Edits to a nanobody against a Streptomyces allene oxide cyclase barrel-like protein

The target is an allene oxide cyclase barrel-like domain-containing protein from Streptomyces.

Target sequence: MANEVQGHYEVIRLHGDLTGTKRLNDGDPETGVGNKVLITEKLSRNGSKYGFSATMCTQAGGPLKPTPENPTTQLCSGVYNLDNGQVTWQNTLAVTREGVPAPWKTAITGGTGAYENARGYILVNGEKRDYTVYLVRTSSS

Starting nanobody, numbered sequentially like the target: QLQLVESGGGLVQAGGSMRLSCAASRNIVLYDLGWHRQAPGKQRELVAKIRVTDPTYADSVKGRFTISRDNTKNTVYLQMNSLKVEDTAVYYCAAERTLSGVTYWGQGTQVTVSS

Structure prediction before any mutation:
């Protein structure tokens, strides 16, 4: 299946269906620093299974309970395990009591297989669980 | 703001069944959902919780109560079978936003089980 092209990017559009979530409140009880969230999803492309993912967010700063004025700072990373290889990513998020307003960008930090030397970003709509992967094209084709 | 509204409570005879519903004002996909109850003079206790696929239950209700969620209707349910007088309580719907850890509560619905 050929990837969609937009300018100098190859584009992969993914949808996630949650398979698990876990919040671990084992950080500092006064600040919440060190608390973690783990998320797993099945990933689909054009309605067909295309892989799975795992995500971890760790609270690195901010109050124990976020407010609109005082969000927590979450350091997040994850891996998309796709049919043709893996794509890794990392970001930070300001998390309010309502979550994170969509959409946001997350940096691609690498990959394996078809995605070795991957560069680019992923546009995340966290509410819809939609992920648009923008891969910098590596050839003059 | 997420708002939760319980319904379906009332009076039921022991041995009977009742289904509670909780309507959410927003999409519930990113929430862990649960039911708690509080009998007169007692502390609020967890009855049932459901994440994506993992329902869990208090020992006192296992085999009798079933929690479920319908994400397309933004609704969580508690099916209560083989009701006992000791199940009499106000039942509260709860939703925890996974990433923030903040919990939202409904106002509760009374369940009264008569002998």

Every structure and every effect on binding reported here comes from computation, not experiment.

The first candidate carries Leu30Tyr in CDR1, which would probably compromise binding severely. In the starting design, binder Leu30 rests against target Glu127 and Arg129. The variant cannot be placed reliably on the target, but an aromatic ring may be too bulky beside these long, charged side chains.

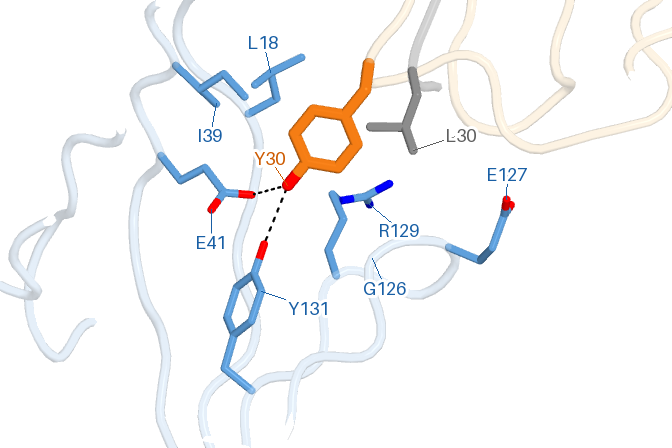
Leu30Tyr near target Leu18, Glu127 and Arg129, with the old side chain in gray, the new one in orange and target residues in blue. These views use one predicted model apiece and draw its polar contacts as dashes; the discussion ignores those that don't recur across predictions.

With Leu99Thr, Gly101Gln and Val102Gln in CDR3, predicted affinity falls sharply. Binder Leu99 ordinarily meets target Cys57 and Val95, binder Gly101 grazes target Arg23, and binder Val102 lies against target Pro66 and Arg97. Polar replacements could weaken the hydrophobic packing, although the new geometry is uncertain and no single edit can be blamed.

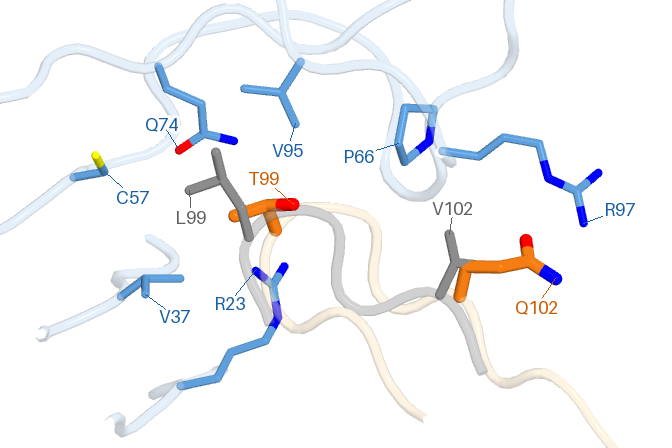
Leu99Thr and Val102Gln, superimposed on the current lead's pose, near target Cys57, Pro66, Val95 and Arg97.

In modelled binding, the Leu30Trp variant is greatly impaired. No dependable arrangement replaces the leucine's contacts with target Glu127 and Arg129. As with tyrosine, the result suggests that a large ring fits poorly here.

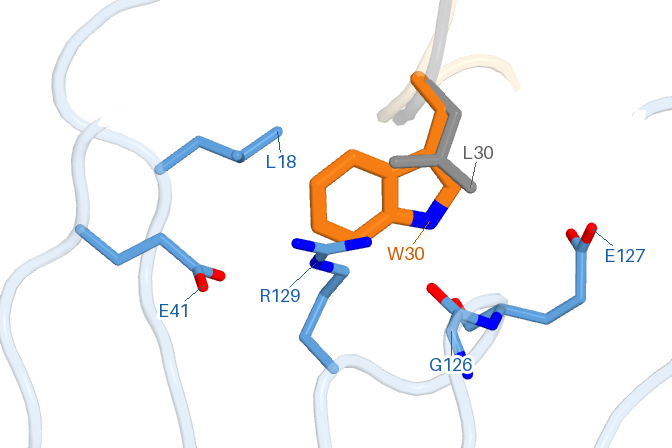
Leu30Trp, overlaid on the current lead's pose, beside target Leu18, Glu127 and Arg129.

Combining Val29Ile in CDR1 with Ser100Gly and Tyr104Pro in CDR3 seems to hurt predicted binding badly. Binder Val29 touches target Leu18, while binder Ser100 and Tyr104 hydrogen-bond to the backbone of target Arg97. Glycine and proline lack hydroxyls for those bonds, and both alter loop flexibility. Either effect could contribute, but the variant's contacts remain unresolved.

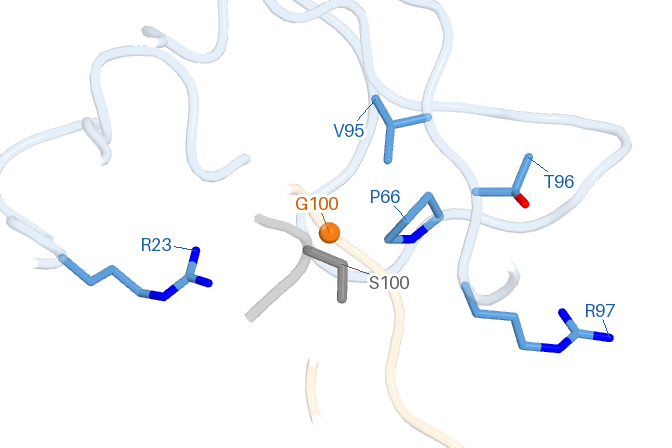
Ser100Gly with target Pro66, Thr96 and Arg97.

Asp32Trp, Arg51Asn and Leu99Phe, one edit in each CDR, together appear detrimental to computed binding. In the current lead, binder Asp32 hydrogen-bonds to target Thr21, and binder Arg51 sits near the similarly charged target Lys22. Removing that repulsion might help, whereas losing the aspartate or crowding target Cys57 and Val95 with phenylalanine might hurt. The loss is milder than the earlier ones, but no trustworthy pose shows why.

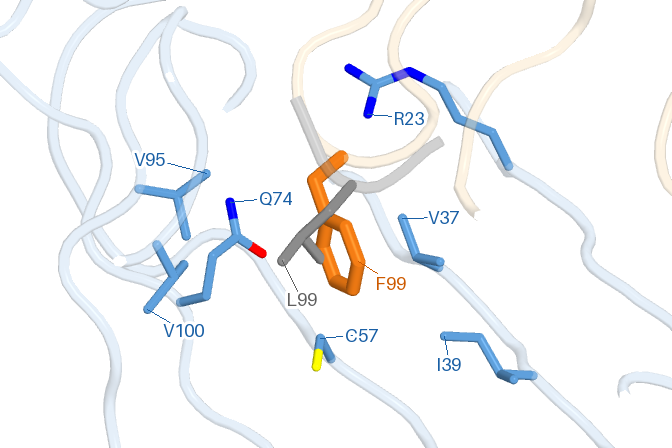
Leu99Phe among target Val37, Ile39, Cys57 and Val95.

If Leu99Tyr alone were made, binding would probably be much weaker. Binder Leu99 forms a backbone hydrogen bond with target Arg23 and sets its side chain against target Cys57 and Val95. The tyrosine's placement is uncertain, but a rigid ring with a polar tip plausibly suits this nonpolar patch poorly.

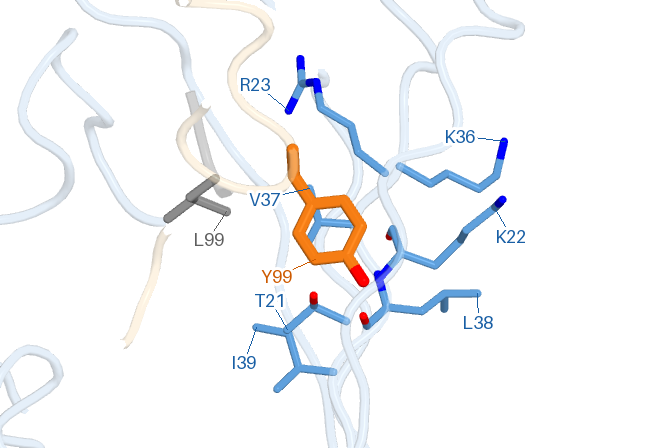
Leu99Tyr, superimposed on the current lead's pose, near target Arg23, Val37 and Ile39.

For Val52Gly in CDR2 with Glu96Val and Val102Ala in CDR3, expected affinity drops steeply. Binder Val52 covers target Leu18, Thr19 and Gly20 along a strand, binder Glu96 only brushes target Arg23, and binder Val102 contacts target Pro66 and Arg97. Trimming both valines could remove packing at separate sites, though this candidate yields no credible complex in which to check.

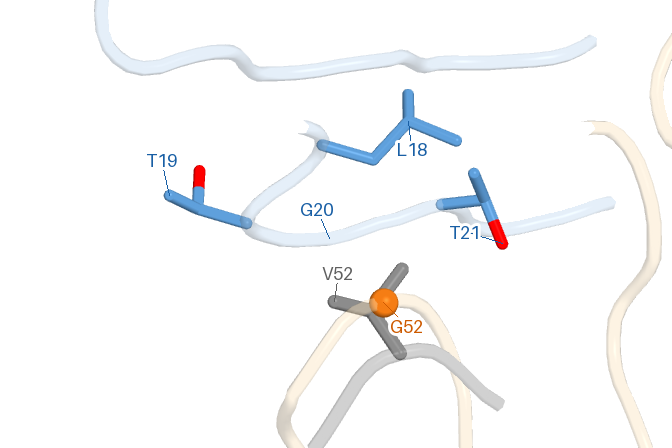
Val52Gly beside target Leu18, Thr19, Gly20 and Thr21.

The Leu99Trp variant is predicted to bind far less well. It finds no well-defined position on the target, so the fate of the contacts with target Cys57 and Val95 is unknown. Together with Leu99Tyr, it suggests that the space occupied by leucine does not readily accept a broad ring.

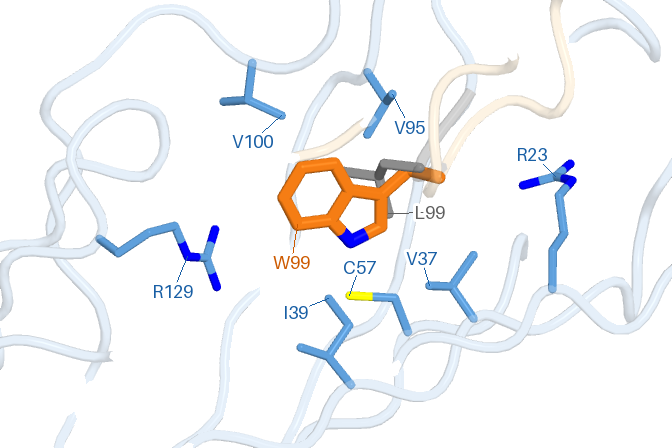
Leu99Trp, overlaid on the current lead's pose, among target Val37, Ile39, Cys57 and Val95.

Leu30Glu seems to do considerable harm to modelled binding. A glutamate could in principle pair with target Arg129, but the leucine it replaces also touches target Glu127, which would repel it. No reliable structure settles the point, yet bulk alone now seems an incomplete explanation for this position's sensitivity.

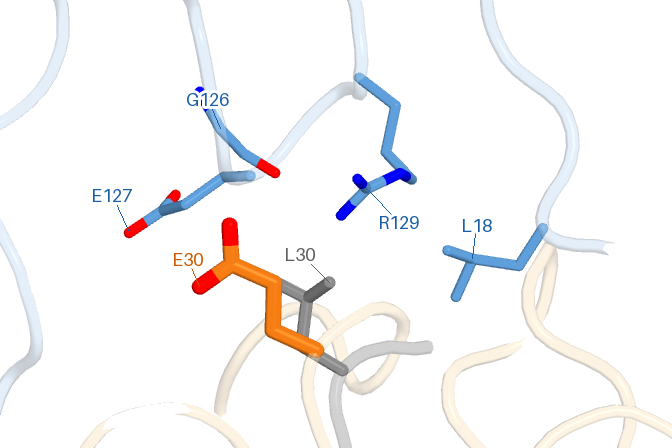
Leu30Glu with target Leu18, Gly126, Glu127 and Arg129.

Gly101Ser in CDR3 appears strongly detrimental to predicted binding. Binder Gly101 has only a glancing contact with target Arg23, and the variant's placement is unclear, so contacts do not explain the loss. The loop may need a backbone conformation that glycine adopts more easily.

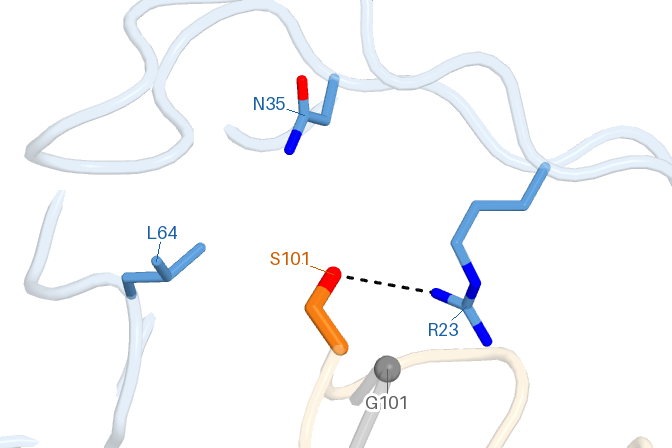
Gly101Ser near target Arg23, Asn35 and Leu64.

Making Ser100Gln would probably weaken binding greatly. Binder Ser100 nestles against target Arg97 and hydrogen-bonds to its backbone. Glutamine can also donate a hydrogen bond, but its longer reach may not suit so close an approach; the model offers no firm geometry for it.

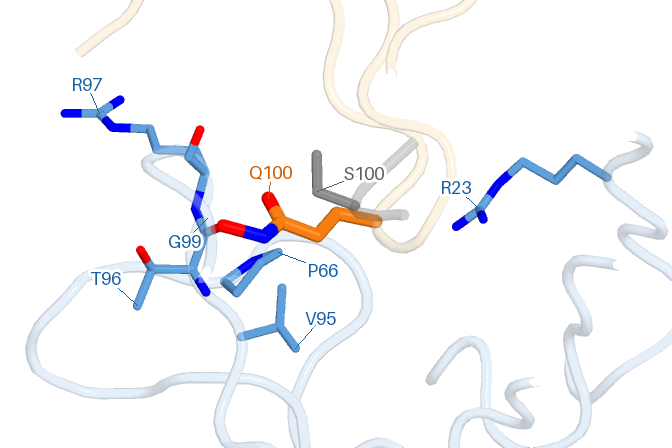
Ser100Gln beside target Pro66, Val95, Thr96 and Arg97.

With Leu99Met, predicted affinity improves. Binder Met99 keeps the backbone hydrogen bond to target Arg23 and the packing against target Cys57 and Val95, and additionally reaches target Val37. Binder Ser100 also gains contact with target Pro66. A flexible, unbranched side chain may extend across the hydrophobic patch in a way that rings cannot. This candidate replaces the starting design as the current lead.

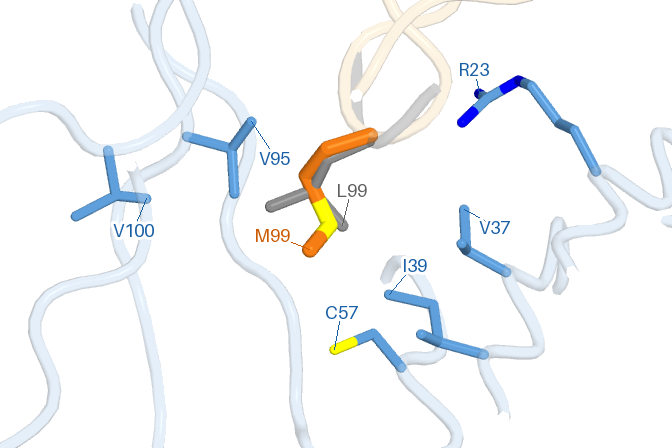
Leu99Met among target Arg23, Val37, Cys57 and Val95.

The variant combining Thr53Asp in CDR2 with Thr98Ile and Met99Leu in CDR3 is improved in modelled binding over the current lead. Binder Ile98 retains the threonine's backbone hydrogen bond to target Arg23 and adds packing against target Thr21 and Ile39. Restoring binder Leu99 gives up target Val37 but preserves the position's other contacts, and binder residue 53 has no persistent target contact before or after. The isoleucine's larger nonpolar surface is a plausible cause, although it is not tested alone. All three edits are carried forward into the current lead.

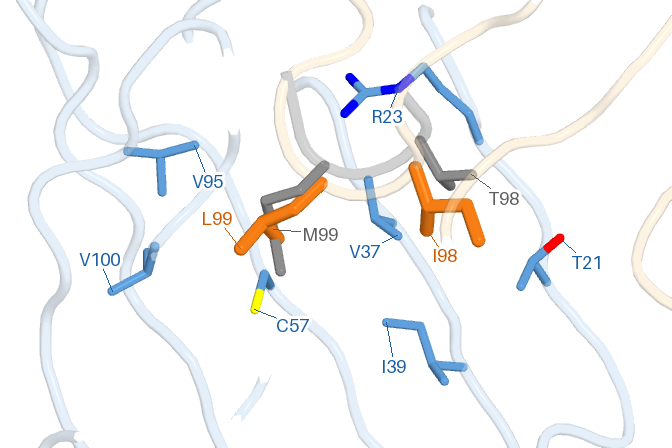
Met99Leu and Thr98Ile with target Thr21, Arg23, Val37, Ile39, Cys57 and Val95.

Val52Tyr appears highly detrimental to computed binding. Binder Val52 lies close against the target strand at Leu18, Thr19 and Gly20, where glycine leaves the backbone exposed. The variant has no convincing pose, but tyrosine may be too large to preserve that fit.

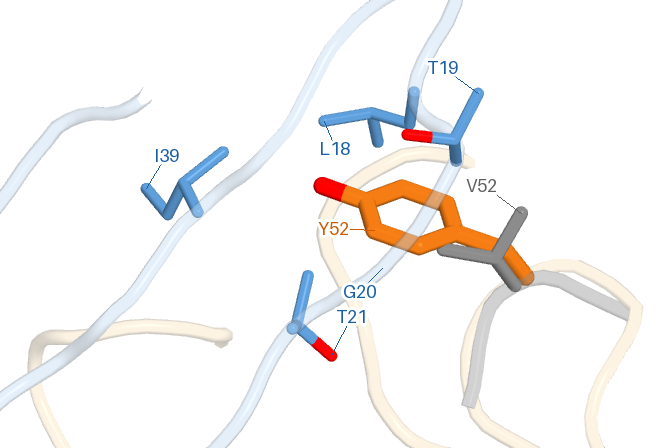
Val52Tyr, superimposed on the current lead's pose, beside target Leu18, Thr19 and Gly20.

If Arg26Leu in CDR1 were made with Arg97Lys and Leu99His in CDR3, binding would probably be severely compromised. Binder Arg26 scarcely reaches target Glu98, whereas binder Arg97 lies against that residue, hydrogen-bonds to its backbone and forms a salt bridge with target Glu127. Lysine keeps the charge but may not sustain this network, and histidine would bring a polar ring toward target Cys57 and Val95. The new contacts are undetermined, and the edits' effects cannot be separated.

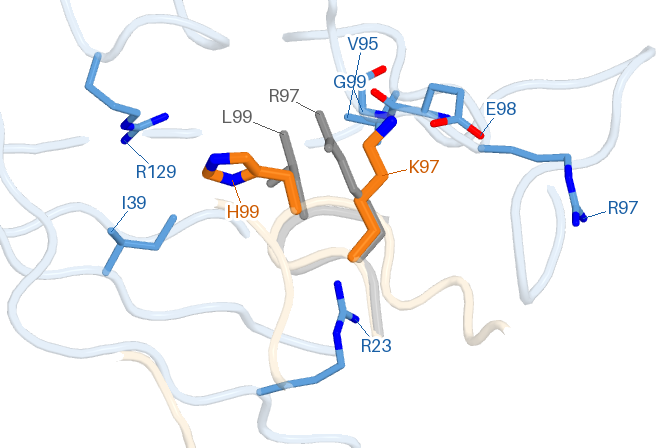
Leu99His and Arg97Lys, overlaid on the current lead's pose, near target Arg23, Val95 and Glu98.

The best design overall is the candidate made with Thr53Asp, Thr98Ile and Met99Leu. Because leucine is restored, it differs from the start only by Thr53Asp and Thr98Ile. It is predicted to bind much better than the start, with moderate confidence in the modelled interface.

Final nanobody sequence: QLQLVESGGGLVQAGGSMRLSCAASRNIVLYDLGWHRQAPGKQRELVAKIRVDDPTYADSVKGRFTISRDNTKNTVYLQMNSLKVEDTAVYYCAAERILSGVTYWGQGTQVTVSS

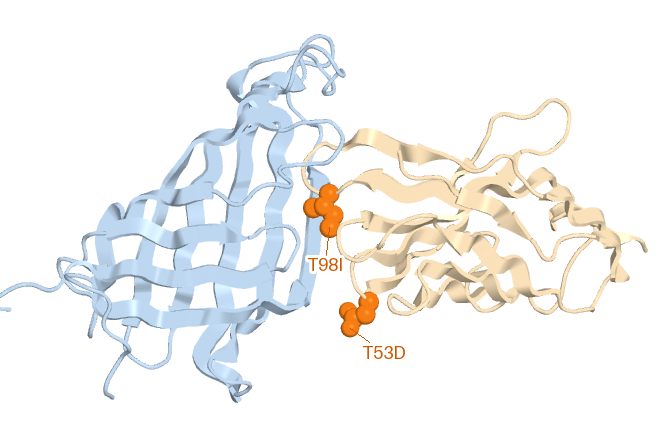
The whole final complex, with the target in pale blue, the binder in pale orange and the side chains changed by Thr53Asp and Thr98Ile as orange spheres.

For this target, the predictions favor a CDR3 whose backbone hydrogen-bonds to target Arg23 and presents nonaromatic hydrophobic side chains to the neighboring strands. Binder position 99 suits leucine or methionine against target Cys57 and Val95, with methionine ahead in the only direct comparison. Isoleucine at binder position 98, favored in combination with Asp53, covers target Thr21 and Ile39. The preferred loop also keeps binder Arg97 paired with target Glu127, the compact binder residues Ser100, Gly101 and Val102 along target Lys65, Pro66 and Arg97, and binder Tyr104 hydrogen-bonded to target Glu98.

Outside CDR3, the predictions favor modest aliphatic side chains, with binder Leu30 against target Glu127 and Arg129 and binder Val52 over target Leu18 to Gly20, while binder Asp32 retains its hydrogen bond to target Thr21. They disfavor large aromatic rings at binder positions 30, 52 and 99, glutamate at 30, and larger side chains at 100 and 101. Shrinking binder Val52 or Val102, or making position 99 polar, also looks unfavorable, though that evidence comes only from combined edits.